The target is a DUF4242 domain-containing protein from Pseudomonadota.

Target sequence: MKKIFEIPVYNEEVREIVRAGRSHNTLEDSWADMHLIEIRAHTAGEAMEICRRKHPEKMGFVLGDAAESVA

Starting binder, a nanobody (VHH): AVQLQASGGGFVQPGGSLRLSCAASGFISSIRAMGWFRQAPGKEREFVSYILLRFNFTYYEDSVKGRFTISRDNSKNTVYLQMNSLRAEDTATYYCAASSKDLGPNGEYDYWGQGTQVTVSS

Co-folded model of the target and the binder:
Amino acid sequence: MKKIFEIPVYNEEVREIVRAGRSHNTLEDSWADMHLIEIRAHTAGEAMEICRRKHPEKMGFVLGDAAESVA
Amino acid sequence: AVQLQASGGGFVQPGGSLRLSCAASGFISSIRAMGWFRQAPGKEREFVSYILLRFNFTYYEDSVKGRFTISRDNSKNTVYLQMNSLRAEDTATYYCAASSKDLGPNGEYDYWGQGTQVTVSS
Repeated sequence: MKKIFEIPVYNEEVREIVRAGRSHNTLEDSWADMHLIEIRAHTAGEAMEICRRKHPEKMGFVLGDAAESVA
Repeated sequence: AVQLQASGGGFVQPGGSLRLSCAASGFISSIRAMGWFRQAPGKEREFVSYILLRFNFTYYEDSVKGRFTISRDNSKNTVYLQMNSLRAEDTATYYCAASSKDLGPNGEYDYWGQGTQVTVSS
């Protein structure tokens, strides 16, 4: 059975650019702030893998650990 | 309720290091986030760093990033701020704070400690 995991994510490149008073070429300014991203997966490891695919570290994304959402 | 005890401040020369500690007691199972703030005389209190305990997620103010490190012990009731490459502009009273919520950088903290003084001077 799949579970819902939460992962905190923000983008460090966007944060630096927004703090300098500019906008990132492709990512919205809101990525300068932390967001809890929900991922449906069987395990925390799977959730992290899915999250890394959608938010690649090479594109400036910073991810925390996955934690199972508390209902 | 939660009580916070900050310690580890002191006098240090520029380029030096200090490690601050914040011990939490009371109803500590409710704590989701812990952070450090600082206030210099005549200035407004400013954010330094926080950690989201469930996620082991850390976040830093730009002026301290790369020099300061927030961490916690395995018991989860004490957080630390390792301060390296200290500068005169880091001189301030440092306050530990805690929240029952998973905060973003602009979140409001529920509990505050009394502060510990850090002085960086030749």

All structures and binding outcomes here are computed predictions, not measurements.

The first design makes two replacements in the binder's CDR2 loop, F55Y and F57V. F55 lies against target E6, P8, L36 and A67 and shares a backbone hydrogen bond with D65, while F57 covers target P8, Y10, M34 and G64. Per the model, the pair probably impairs recognition of the target severely, and the starting design is kept. No reliable bound arrangement emerges. An added hydroxyl at 55 or a missing ring at 57 could each disturb the fit around target P8.

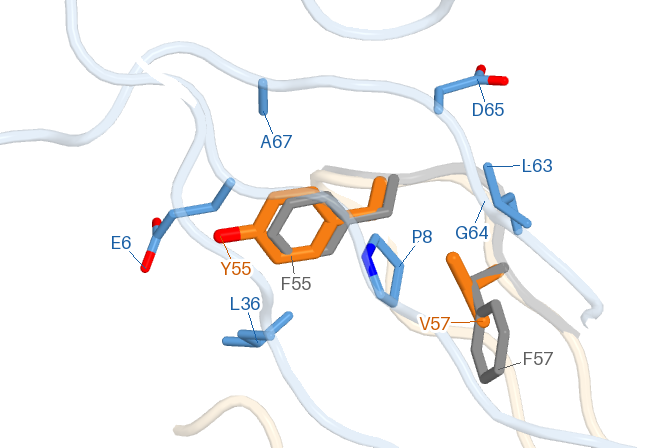
F55Y and F57V overlaid on the earlier pose near target P8, L36 and D65, with old side chains gray, new ones orange and target residues blue. Throughout, dashed lines are the polar contacts of just the one model drawn; only those that persist from model to model count as bonds in the text.

The next design combines F57Y with Y59W, also in CDR2, where Y59 rests on target Y10 and R15 and hydrogen-bonds to R15. Once both are in the sequence, affinity is predicted to be lower, so neither is retained. Y57 keeps target P8, Y10 and M34 but loses G64, and W59 keeps the packing without the hydrogen bond. Either loss might account for the decline.

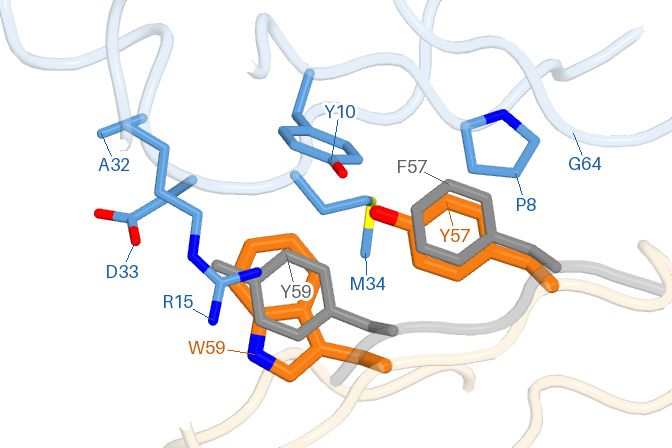
F57Y and Y59W beside target P8, Y10, R15, M34 and G64.

In CDR3, D102E lengthens a residue that only grazes target L36, and N106G trims one with no lasting target contact. If both are applied, binding is expected to stay about flat, and the starting design stands. E102 now packs against target L36, while G106 remains unengaged. Binder Y60 and D62 lose their bonds to target R15, but binder K65 also leaves that like charge, so gains and losses may cancel.

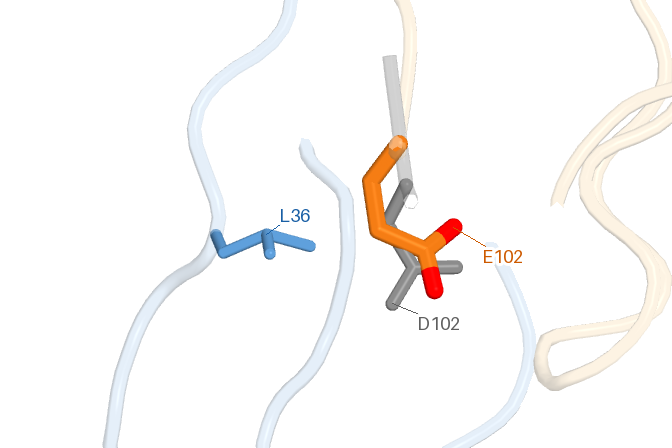
D102E beside target L36.

D102L alone puts a hydrophobic side chain in place of the aspartate at the edge of target L36. The computed verdict on this variant is strongly detrimental, and it is dropped. The model cannot place the binder with confidence, so contacts offer no explanation. Since glutamate is tolerated alongside N106G, the position may need an acidic or at least polar group, despite its nonpolar neighbor.

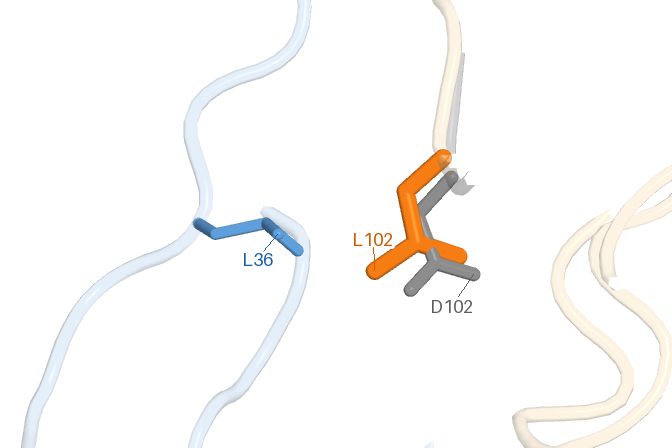
D102L overlaid on the earlier pose near target L36.

D102E returns with L103P, altering adjacent CDR3 residues that brush target L36 and M34, respectively. The binder bearing both is predicted to engage the target less tightly than the best design so far, which stays unchanged. E102 only skims target L36, and P103 makes no consistent contact. Proline may restrict the loop unfavorably, although it is not tested alone.

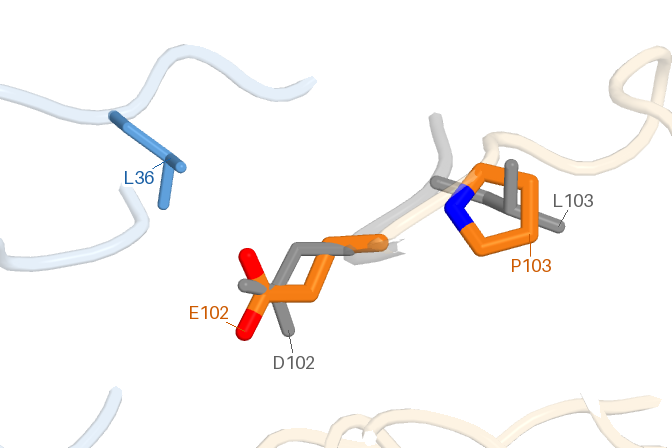
D102E and L103P with target L36.

Another design pairs R54Y with F57Q in CDR2. R54 forms a salt bridge with target E6 and leans on A67, while F57 occupies the patch around target P8 and Y10. The model suggests that these replacements greatly impair recognition, and they are set aside. The complex is too uncertain to assign new contacts. Removing a charge pair and an aromatic ring together plausibly costs too much, but their shares cannot be separated.

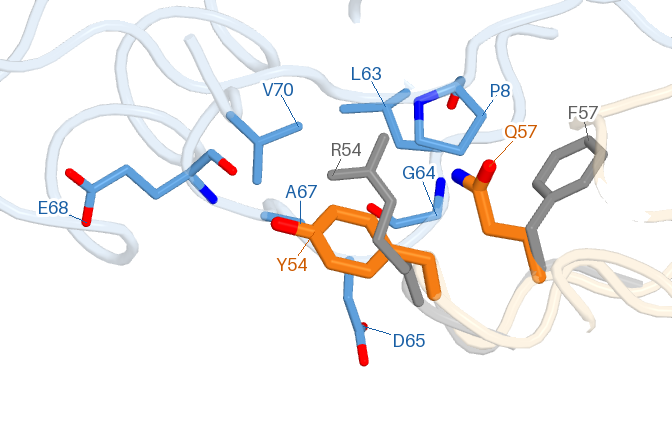
R54Y and F57Q overlaid on the earlier pose near target P8, G64, A67 and E68.

F55H changes only the CDR2 ring that sits among target E6, P8, L36 and A67. With histidine in the sequence, predicted affinity is essentially unchanged, and the replacement is not adopted here. H55 gives up target L36, keeps the backbone pairing with D65 and adds a hydrogen bond to that residue's backbone. Binder L52 also meets target P8. The new contacts seem to balance the lost nonpolar packing.

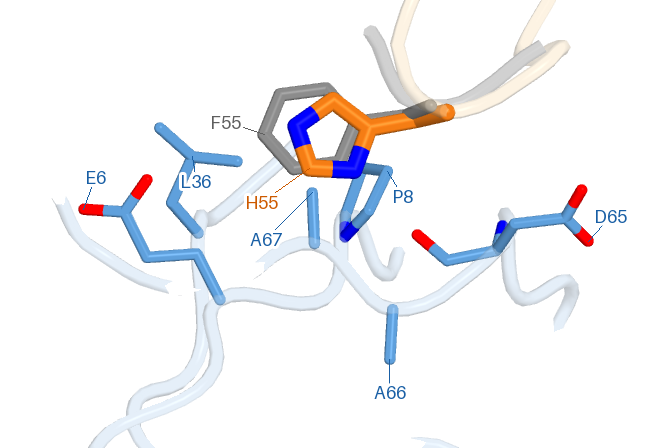
F55H among target E6, P8, L36, D65 and A67.

R54K keeps a positive charge at the position that pairs with target E6, while F57V shrinks the side chain spanning target P8, Y10, M34 and G64. If these are applied, modeled binding goes down sharply, so the starting design remains. No dependable pose is found. Both designs containing V57 fare badly, which suggests that valine cannot fill the ring's place, though each carries a second replacement.

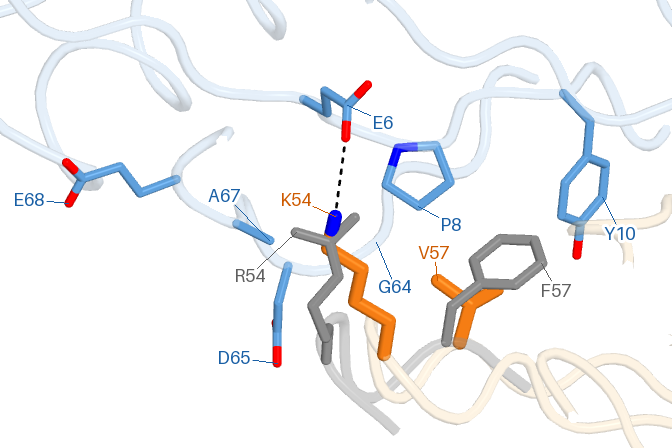
R54K and F57V with target E6, P8, Y10, G64 and A67.

N56Y places a large ring at a CDR2 position that makes only glancing contact with target D65. The model judges this variant detrimental, and N56 stays. Y56 comes no closer to engaging target D65, although binder P105 gains contact with target D33. These contacts do not explain the decline.

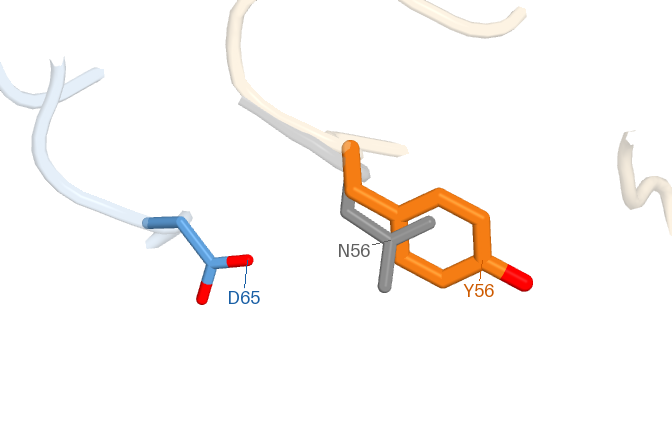
N56Y beside target D65.

Y59W is next combined with G104Y in CDR3. Y59 contacts target Y10 and R15, with a hydrogen bond to the latter, whereas G104 scarcely reaches target M34. The binder bearing this pair is predicted to engage the target far more tightly than the best design so far, and both replacements are carried forward. W59 retains the packing but not the hydrogen bond, Y104 settles against target M34, and binder K65 no longer sits near the like charge of target R15. Covering the methionine with a ring is a plausible source of the gain, but neither replacement is isolated.

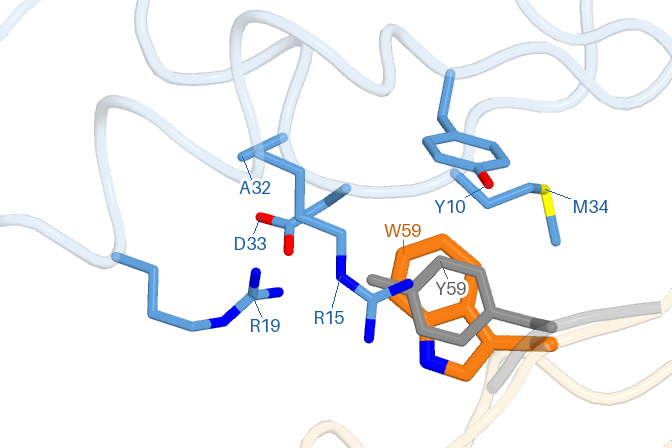
Y59W near target Y10, R15, D33 and M34.

On this new background, F55Y is paired with N56E. F55 contacts target E6, P8, L36 and A67, and N56 lies at the fringe of target D65. Per the model, the pair probably weakens recognition a great deal, and it is discarded. Without a trustworthy pose, the reason is conjectural: E56 may be repelled by target D65, and the hydroxyl of Y55 may crowd a site that accommodates phenylalanine or histidine.

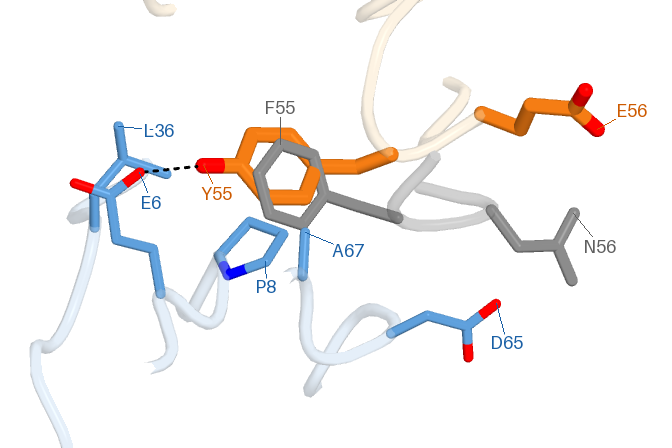
F55Y and N56E with target E6, P8, L36, D65 and A67.

F55H is tried again, now alongside W59 and Y104, replacing the same ring next to target P8 and L36. Once it is in the sequence, affinity is expected to be higher, and H55 joins the best design so far. It again trades target L36 for an extra hydrogen bond to the D65 backbone. This time binder N56 also bonds to target D65 and binder Y104 to the backbone of target L36, although binder R54 loses its salt bridge to target E6. The added hydrogen bonds may explain why a previously neutral replacement helps here.

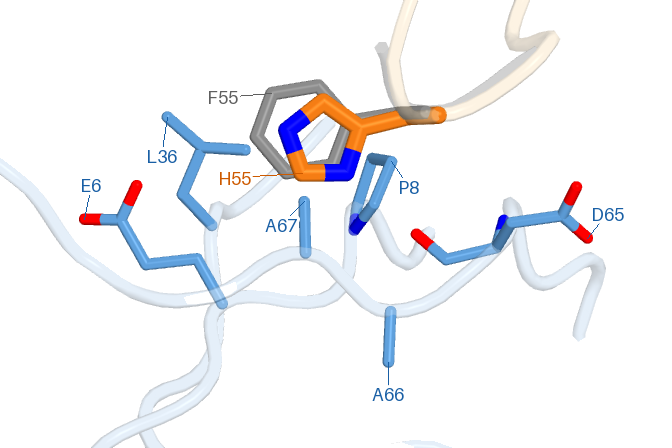
F55H beside target E6, P8, L36, D65 and A67.

F57N and Y104V remove a ring each from CDR2 and CDR3. F57 covers target P8, Y10, M34 and G64, while Y104 lies along target M34, H35 and L36 and bonds to the L36 backbone. If both are applied, binding is predicted to fall steeply, so the rings are retained. The model finds no convincing placement for this binder, perhaps because both loops lose their hold around target M34.

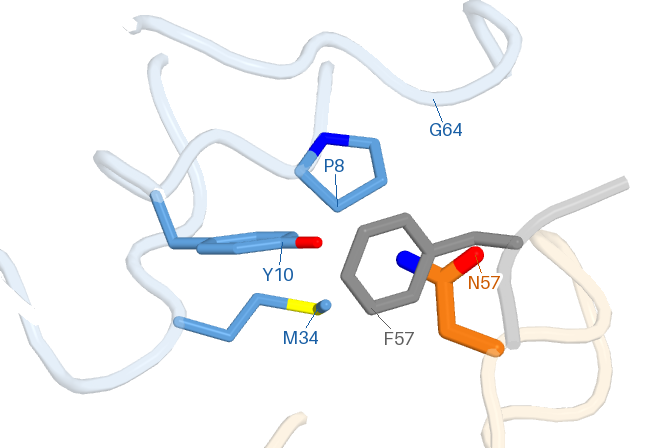
F57N with target P8, Y10, M34 and G64.

F57L changes the ring on that same patch, and W59P replaces a tryptophan that now spans target Y10, R15, D33 and M34. The computed verdict is strongly detrimental, and neither is kept. L57 reaches the same residues as phenylalanine, but P59 merely grazes target Y10. Binder Y104 loses its packing with target M34 and H35, as does binder K65 with target R15. Binder L52 gains target M34 and binder R54 regains its salt bridge, apparently without compensating. Losing the broad indole surface is a likely cause, though leucine may contribute.

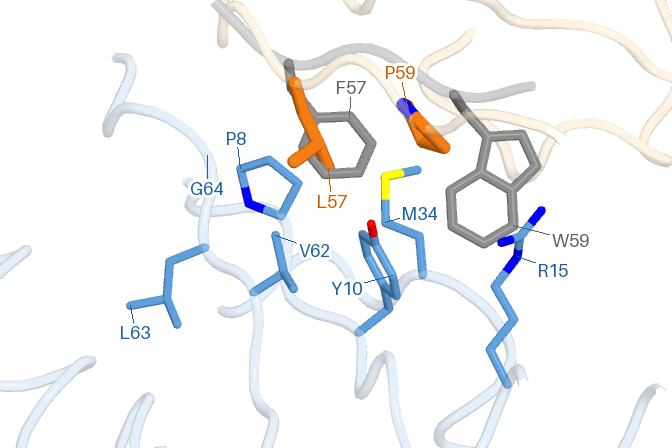
F57L and W59P near target P8, Y10, R15, M34 and G64.

R32M in CDR1 is combined with L103I in CDR3. Binder R32 has no persistent target contact, and L103 lightly touches target M34. The binder bearing both engages the target more tightly in the model than the best design so far, and both are carried forward. M32 rests against target V70, while I103 just reaches target L36. The new hydrophobic contact may extend the interface, but an effect of isoleucine on loop shape cannot be excluded.

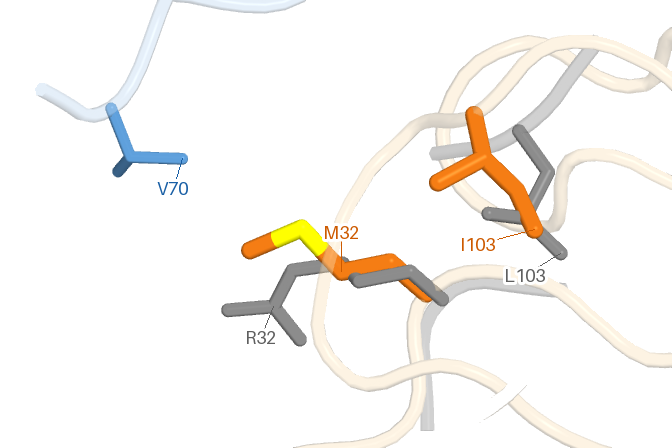
R32M and L103I with target V70.

W59Y and Y104G restore two starting residues. W59 covers target Y10, R15, D33 and M34, and Y104 runs along target M34, H35 and L36. Per the model, this reversal probably impairs recognition severely, and it is not adopted. Y59 hydrogen-bonds to target R15 and the backbone of target A32 but does not pack against D33 or M34. G104 hardly meets target M34, and binder K65 and P105 lose their packing with target R15 and M34, respectively. Broad aromatic coverage appears to outweigh the hydrogen bonds gained.

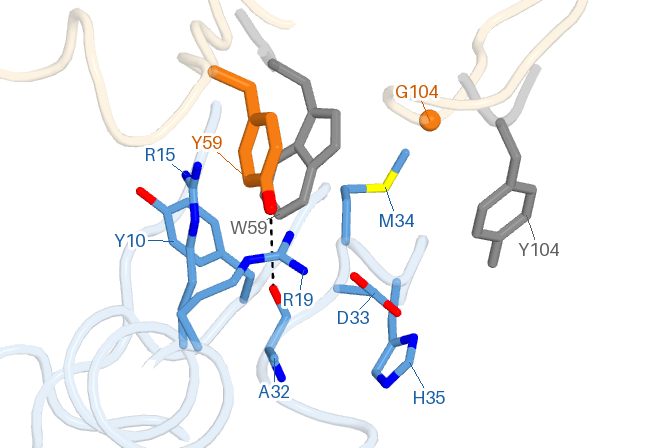
W59Y and Y104G near target Y10, R15, A32, D33, M34 and H35.

The best design overall carries R32M, F55H, Y59W, L103I and G104Y. It has a confidently modeled interface and is predicted to bind far better than the starting nanobody.

Final sequence: AVQLQASGGGFVQPGGSLRLSCAASGFISSIMAMGWFRQAPGKEREFVSYILLRHNFTWYEDSVKGRFTISRDNSKNTVYLQMNSLRAEDTATYYCAASSKDIYPNGEYDYWGQGTQVTVSS

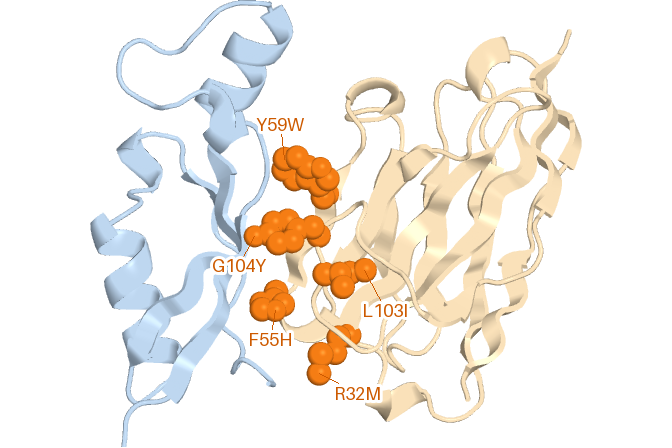
The whole final complex, with the target pale blue, the binder pale orange and side chains that differ from the start shown as orange spheres.

The predictions favor a binder that surrounds target M34 with aromatic side chains. F57 covers it together with target P8, Y10 and G64, W59 extends the coverage to target R15 and D33, and Y104 continues along target H35 and L36. W59 and Y104 are supported as a pair, both when introduced and when reverted. With them present, position 55 favors histidine, a compact ring that can both pack and hydrogen-bond to the backbone of target D65, with the small polar N56 beside it.

Around this core, the favored design sets M32, introduced with I103, against target V70, and R54 against target A67 and the E68 backbone. Its framework supplies complementary charges, with binder D62 facing target R15 and binder K65 facing target E12 and E16. Position 102 appears best left acidic, even though it ends up near target E6.

The predictions disfavor leucine at 102 and tyrosine at 56, each tested alone. They also disfavor every design that replaces F57, puts tyrosine at 55 or glutamate at 56, or introduces proline at 59 or 103, although those warnings rest on paired replacements.